The starting design is a helical minibinder of 78 residues, set against a protein-tyrosine-phosphatase from Bacillales.

Starting design: NLEEEIRRLLAELRRLFEEERERFRREGASGAEGEREEALLFAARKVLYAIGYAMDMGEDVDKEAFIALIRRAMARFQ

Target: MIRVLFVCLGNICRSPMAEGVFRKMVHDEQLADQIEVDSAGTSDWHIGKPPHKGTLSKLKEYEVSAEGMAGRQLTIEDAEAFDYIIGMDTENITNIRGRFGDTDHQRIIRFLDLTSHQKDVPDPYFTGDFQETYDLVLEGCQALLDLIKKEELLK

Predicted structure:
Amino acid sequence: MIRVLFVCLGNICRSPMAEGVFRKMVHDEQLADQIEVDSAGTSDWHIGKPPHKGTLSKLKEYEVSAEGMAGRQLTIEDAEAFDYIIGMDTENITNIRGRFGDTDHQRIIRFLDLTSHQKDVPDPYFTGDFQETYDLVLEGCQALLDLIKKEELLK
Amino acid sequence: NLEEEIRRLLAELRRLFEEERERFRREGASGAEGEREEALLFAARKVLYAIGYAMDMGEDVDKEAFIALIRRAMARFQ
Repeated sequence: MIRVLFVCLGNICRSPMAEGVFRKMVHDEQLADQIEVDSAGTSDWHIGKPPHKGTLSKLKEYEVSAEGMAGRQLTIEDAEAFDYIIGMDTENITNIRGRFGDTDHQRIIRFLDLTSHQKDVPDPYFTGDFQETYDLVLEGCQALLDLIKKEELLK
Repeated sequence: NLEEEIRRLLAELRRLFEEERERFRREGASGAEGEREEALLFAARKVLYAIGYAMDMGEDVDKEAFIALIRRAMARFQ
């Protein structure tokens, strides 16, 4: 089983959006028996809380399930449990690496580095633009799935 | 009303946060000064996230306590 973890600051906007979009993509490509998806936050600010209403509304617009999503904080145990750990921005990556220490065999990746963009995923909580974030998340998810298929030799 | 006041105070705290974050990115700081600026910005972000989320999601909260928290966070930019 290949395990993918999306990480942002609060686990209410960007990482739940990425989790939902990627999980749907995995299911649509008949890979759900090989790839599991989760998300977490670097902070403990919203543990147990549902995704922000803007994320929920955007996911619903594209018929993406948010069922069962609740905020949780990233833990040291996640370092061993997940094969791909995806931060939404540079600050997330710094936080993940600081929590996990140096590890060469884990894929800790800034999301949009998988694409032609060289930028952070915008935090729609501050920008107010959930569509912009969704569009970038969708592009990143496709790039991530392509990477996983190649590295894990999936058909 | 208290909800309208919370939203007004959050908007002002957001303005202070964004101005200070932009100044910090442009000018930089190191050592203890840099650590204090990062802590200030992190604390303000926490207030903006936590209270803003609660207001956006319609949570049943102590609005007077929220006003006090926002004012306390704003005072640190003095």

The binder's second helix supplies most of the interface. At one end, its Phe42, Arg45, Lys46 and Tyr49 gather around the target's Trp45. Farther along, its Tyr53, Asp56 and Met57 meet the target's His52 and neighboring residues. From the first helix, binder Arg14 and Phe17 rest against target Phe126.

All structures and outcomes here come from computational prediction, with no laboratory measurement behind them. Each step makes replacements in the baseline, the best design so far, and is compared with it.

## Step 1: F42G and D56G

Two second-helix residues become glycine in F42G and D56G, and predicted binding is far weaker. In the baseline, Phe42 lies against target Trp45, while Asp56 hydrogen-bonds to target His52 and, through its backbone, to Lys53. The variant has no reliable placement on the target. Glycine removes both side chains and tends to loosen helices, and either effect could contribute. Neither replacement is kept.

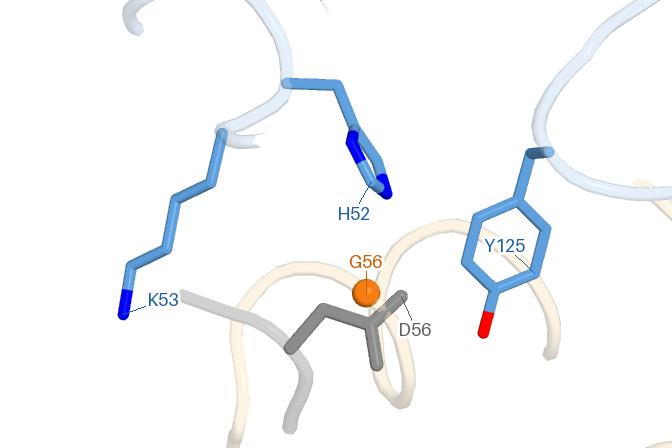
D56G is shown near target His52, Lys53 and Tyr125, with the old side chain in gray, the new residue in orange and the target's residues in blue. Throughout, dashed lines are the polar contacts of just the one model drawn; the description keeps to bonds found in a majority of the models.

## Step 2: Y53F and E59D

With Y53F and E59D, the design ranks far worse and is set aside. Binder Tyr53 sits among target Ile12, His46, Lys49 and His52 and hydrogen-bonds to the backbone of Pro50. Glu59, in the binder loop that follows, forms a salt bridge with target Lys49. Phenylalanine lacks the hydroxyl and aspartate has a shorter reach, so these conservative replacements may cost both polar links, although the new arrangement is too uncertain to tell.

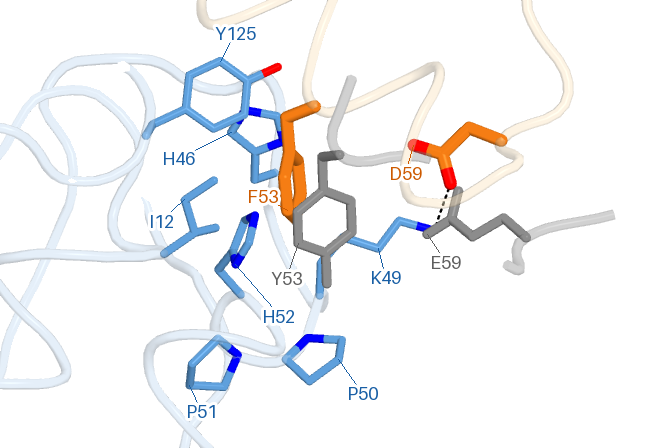
Y53F and E59D appear with target residues including Ile12, Lys49, Pro50 and His52.

## Step 3: R45N, Y49W and Y53F

The predicted effect of R45N, Y49W and Y53F, all in the second helix, is strongly negative. Binder Arg45 and Tyr49 both touch target Leu9, Trp45 and Phe126. The arginine also pairs with target Glu91, and the tyrosine hydrogen-bonds to target Asp123. No dependable complex emerges afterward. The lost charge, the bulkier ring and the missing hydroxyls are all possible causes, and the baseline stands.

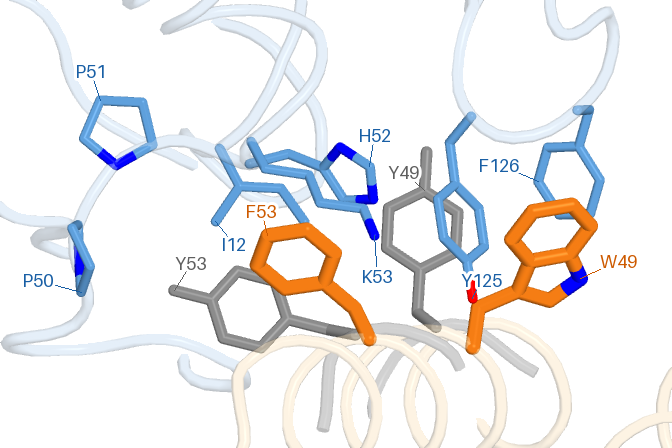
Y53F and Y49W are laid onto the baseline pose near target Ile12, Pro50, Tyr125 and Phe126.

## Step 4: R14Q and L16Y

The first-helix replacements R14Q and L16Y are expected to reduce affinity greatly, and both are dropped. Binder Arg14 lies along target Phe126 and hydrogen-bonds to its backbone, whereas Leu16 has no consistent target contact. Glutamine may be too short to do the arginine's job, or tyrosine may disturb the binder's own packing. The variant's position is too uncertain to separate these ideas.

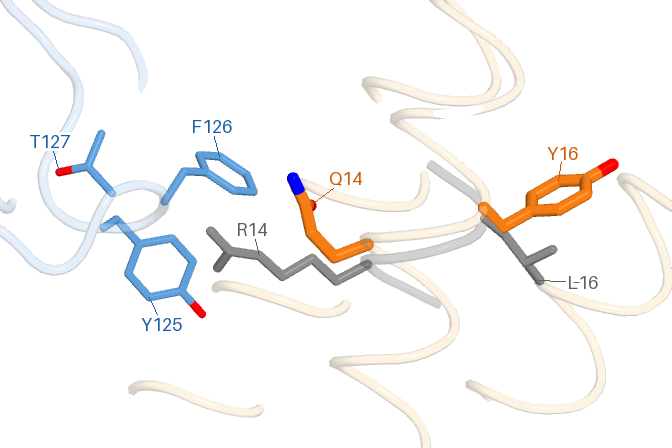
R14Q and L16Y are overlaid on the baseline pose beside target Tyr125, Phe126 and Thr127.

## Step 5: F42V, K46A and M57L

A variant carrying F42V, K46A and M57L is expected to be a much weaker binder. In the baseline, Phe42 and Lys46 lean on target Trp45, and Met57 touches target His52 and Lys53. Valine and alanine offer less surface to a broad indole ring, and leucine is less adaptable than methionine. Both ends of the helix's contact face may suffer, though the new contacts cannot be read reliably. The baseline is unchanged.

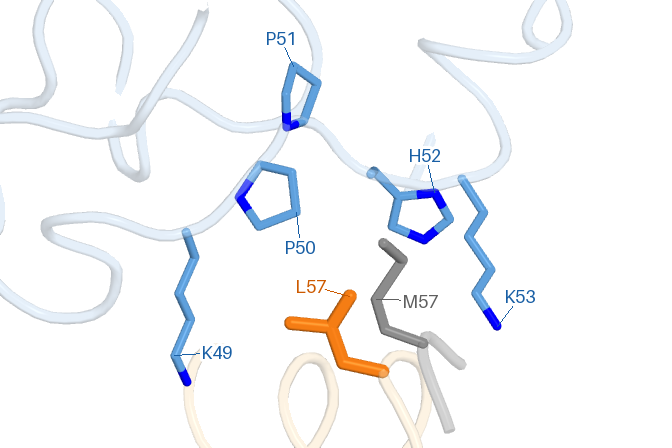
M57L is shown beside the target stretch from Lys49 to Lys53.

## Step 6: L48Y and L69E

L48Y changes the second helix and L69E the third, and predicted binding is stronger. Binder Leu48 touches target Phe126 and makes a backbone hydrogen bond to target Tyr125. Tyr48 keeps both interactions and also rests against Tyr125. Position 69 has no steady target contact before or after, while binder Arg45 loses its packing against target Leu9, Trp45 and Phe126.

A ring that reaches both neighboring aromatic residues plausibly explains the gain, but its effect is not isolated from that of L69E. Both replacements enter the baseline.

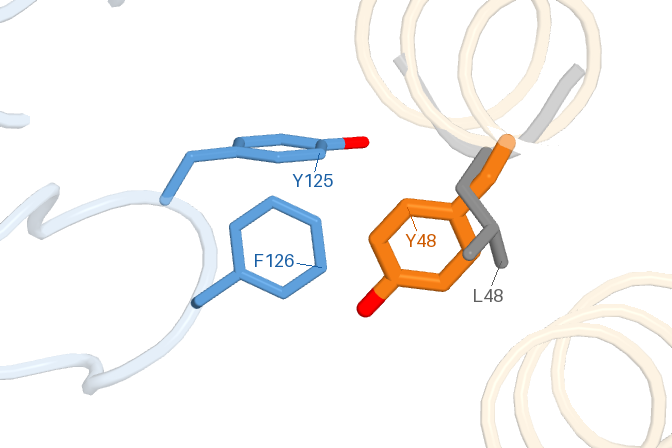
L48Y is shown with target Tyr125 and Phe126.

## Step 7: R14G, F42L and K46I

Adding R14G, F42L and K46I makes the design rank far worse than the new baseline, so none is retained. Glycine removes the binder side chain that holds target Phe126 by packing and a hydrogen bond. Leucine and isoleucine put branched shapes where Phe42 and Lys46 meet target Trp45. The complex is no longer modelled with confidence, and hydrophobic character at those positions apparently does not suffice in this combination.

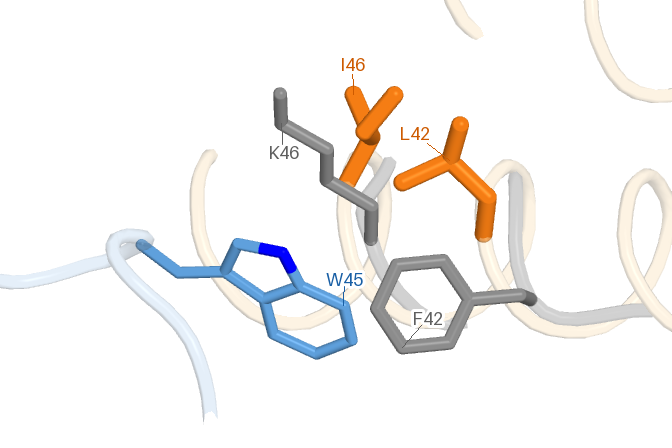
F42L and K46I are placed on the baseline pose next to target Trp45.

## Step 8: F42M and D56H

Together, F42M and D56H have a large negative predicted effect and are discarded. Methionine replaces the flat ring against target Trp45 with a flexible chain. Histidine replaces the small carboxylate beside target His52 with a larger, mostly neutral ring. Either could spoil the fit, but there is no trustworthy new pose to show which.

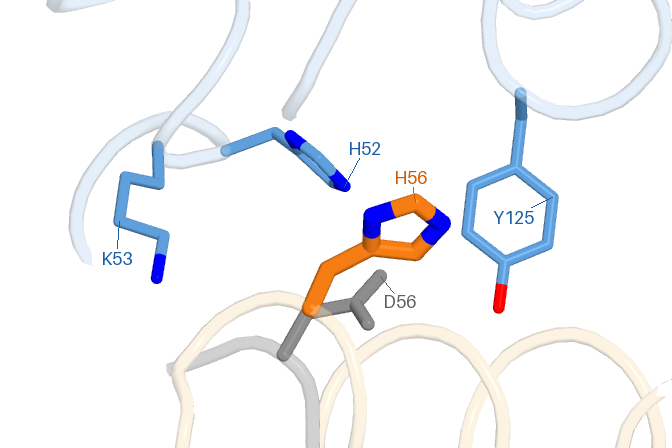
D56H appears near target His52, Lys53 and Tyr125.

## Step 9: K46R, D56Y and E59M

Predicted binding is much weaker after K46R, D56Y and E59M. Arginine preserves a long, positive side chain at a position facing target Trp45. The other replacements remove the acidic partners of target His52 and Lys49, and the binder finds no well-defined seat. That lysine-bearing stretch of the target may favor negative charge nearby. The baseline stays.

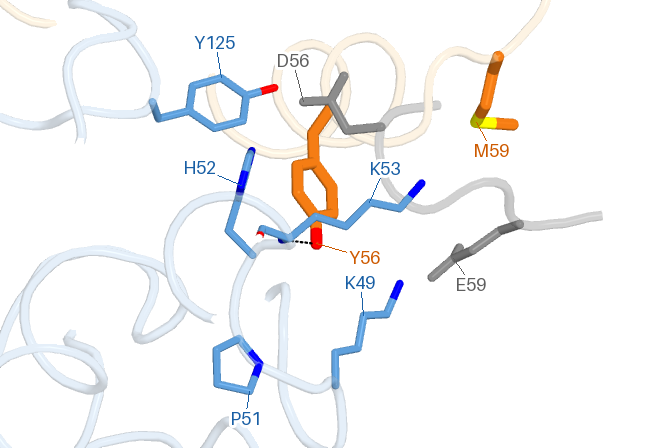
D56Y and E59M are shown with target residues including Lys49, His52 and Lys53.

## Step 10: R45T, Y48F and I70L

R45T, Y48F and I70L are expected to reduce affinity sharply and are not carried forward. Threonine cannot reproduce the salt bridge from binder Arg45 to target Glu91. Phenylalanine keeps a ring for target Tyr125 and Phe126, and the third-helix Ile70 has no regular target contact to lose. The missing charge is therefore a reasonable suspect, though the uncertain structure leaves this unconfirmed.

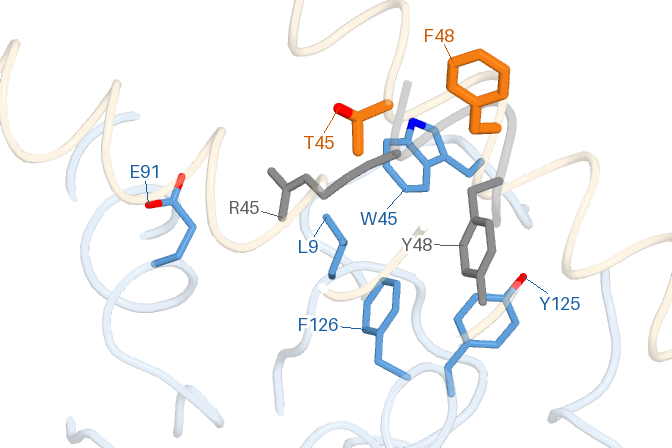
Y48F and R45T appear with target Leu9, Trp45, Glu91, Tyr125 and Phe126.

## Step 11: R45E, Y48A and D56S

The combination of R45E, Y48A and D56S ranks far worse, leaving the baseline in place. Glutamate puts a like charge where the binder paired with target Glu91. Alanine removes the ring against target Tyr125 and Phe126, and serine shortens the partner of target His52. Any of these could contribute, and no clear binding mode remains to inspect.

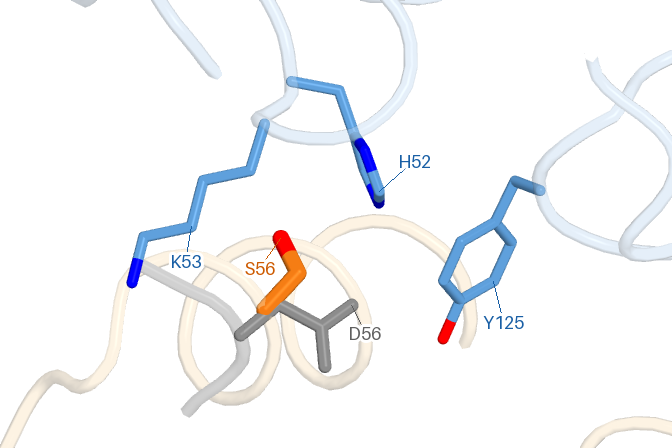
D56S is shown beside target His52, Lys53 and Tyr125.

## Step 12: E18L and F42Y

With E18L and F42Y, predicted binding is about the same. In the first helix, Glu18 only grazes target Phe126, whereas Leu18 settles against it. Tyr42 retains the contact with target Trp45 and adds a hydrogen bond to it. Binder Arg45 regains contact with target Leu9 and Trp45, and a backbone hydrogen bond to target Tyr125 shifts from binder Tyr48 to Gly52.

An aromatic replacement at 42 is thus tolerated in this pairing, but the contacts do not explain why the additions bring no gain. Neither replacement is adopted.

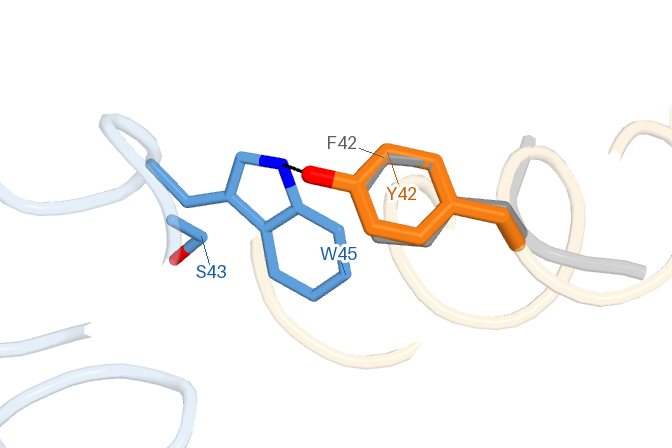
F42Y appears with target Ser43 and Trp45.

## Step 13: K46S, Y53F and E59K

The design with K46S, Y53F and E59K is expected to be a far weaker binder and is set aside. Serine has little reach toward target Trp45, phenylalanine cannot donate a side-chain hydrogen bond to target Pro50, and lysine could repel target Lys49. The resulting pose is unreliable. Every variant containing Y53F has fared badly, which suggests that the hydroxyl matters, but other replacements always accompany it.

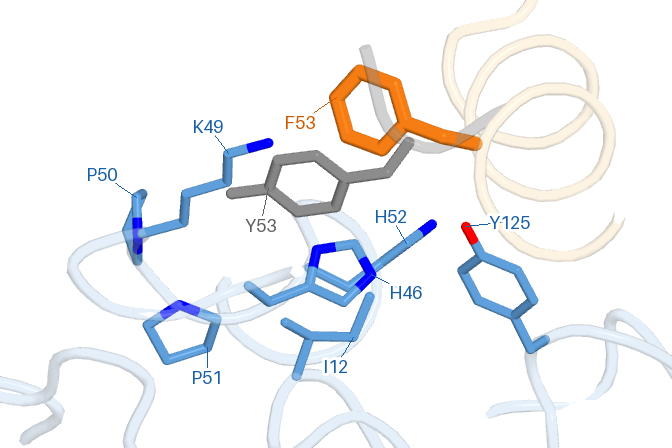
Y53F is shown among target residues including Ile12, His46, Pro50 and His52.

## Step 14: R45Y and M57Q

For R45Y and M57Q, the predicted effect is negative. Binder Tyr45 gives up the salt bridge to target Glu91 and only brushes target Trp45. Gln57 still touches target His52, but trades methionine's packing against Lys53 for hydrogen bonds to the backbone of target Pro51 and Lys53. The new bonds apparently do not repay what is lost, and the baseline holds.

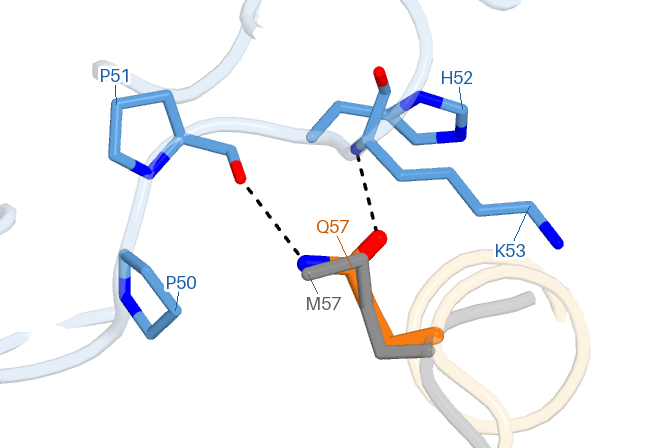
M57Q appears beside target Pro50, Pro51, His52 and Lys53.

## Step 15: G52M and M57S

G52M and M57S, both in the second helix, make predicted binding far weaker. Binder Gly52 lies just within reach of target Tyr125, where a long methionine may not fit. Serine offers much less surface than Met57 to target His52 and Lys53. Without a dependable new structure, crowding and lost packing remain inferences. Neither replacement is kept.

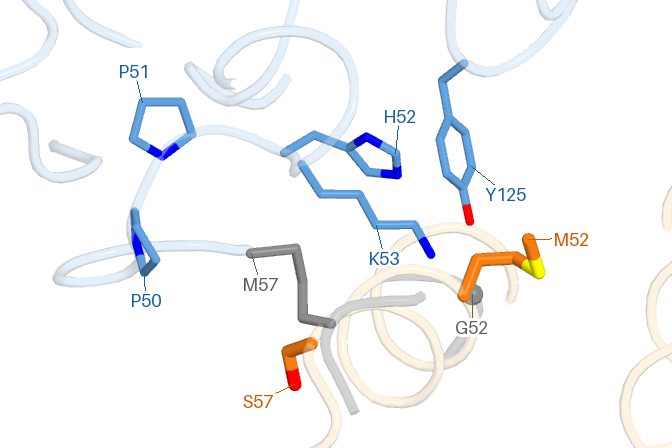
M57S and G52M are laid onto the baseline pose near target His52, Lys53 and Tyr125.

## Step 16: R14K, Y49M and A50V

R14K, Y49M and A50V are expected to enhance affinity, and all three join the baseline. Binder Lys14 preserves the arginine's interactions with target Phe126. Met49 loses the hydrogen bond to target Asp123 but still touches target Leu9, Trp45, Tyr125 and Phe126. Where Ala50 only skims target His46, Val50 rests against target Trp45.

Nearby, binder Arg45 gains contact with target Leu9 and a salt bridge to Asp123, although it also approaches the like charge of the target's Arg14. Binder Tyr48 loses its backbone hydrogen bond to target Tyr125. A flexible methionine may leave Asp123 free for a charged partner while valine adds nonpolar contact, but no single replacement can be credited.

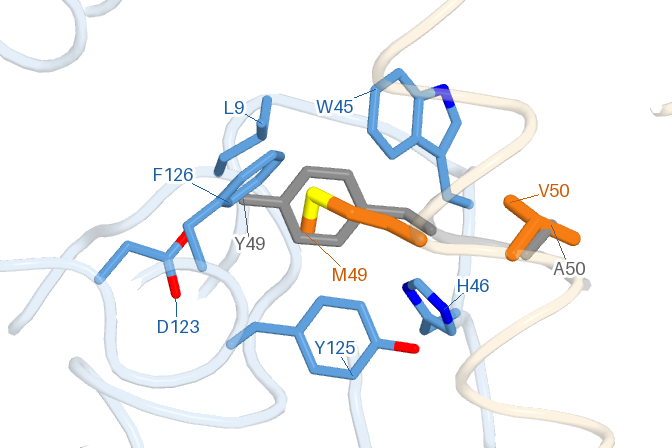
Y49M and A50V are shown with target Leu9, Trp45, His46, Asp123, Tyr125 and Phe126.

## What this target favors

The best design overall carries R14K, L48Y, Y49M, A50V and L69E. It ranks far better than the start, and its interface is predicted with confidence.

Final design: NLEEEIRRLLAELKRLFEEERERFRREGASGAEGEREEALLFAARKVYMVIGYAMDMGEDVDKEAFIAEIRRAMARFQ

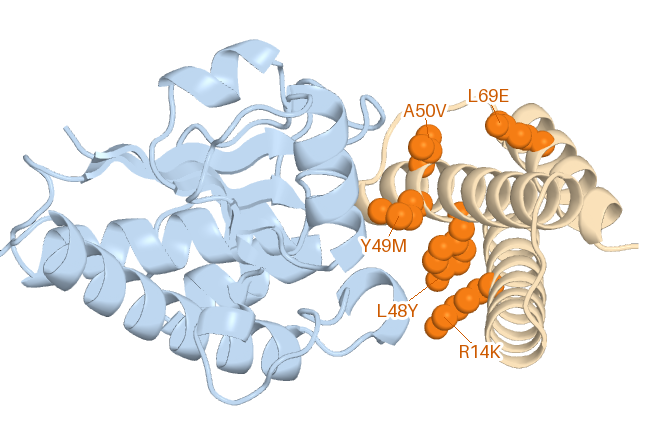
The final complex shows the target in pale blue and the binder in pale orange, with side chains that differ from the start as orange spheres.

The predictions favor a helix that covers the target's Trp45, Tyr125 and Phe126. On the binder, this means aromatic rings at 42 and 48, a flexible hydrophobic chain at 49, valine at 50 and a long side chain such as lysine at 46. Glycine at 52 probably leaves room for target Tyr125. From the first helix, Phe17 and a long hydrogen-bond donor at 14, lysine or arginine, hold target Phe126.

Around this core, the favored binder has Arg45 facing target Glu91 and Asp123, Tyr53 reaching the backbone of target Pro50, Asp56 and Met57 against target His52 and Lys53, and Glu59 paired with target Lys49. Since replacements always come in groups, these individual preferences are inferred. The predictions disfavor combinations that remove or reverse those charges, strip the hydroxyl from 53, add bulk at 52 or shrink the side chains around target Trp45.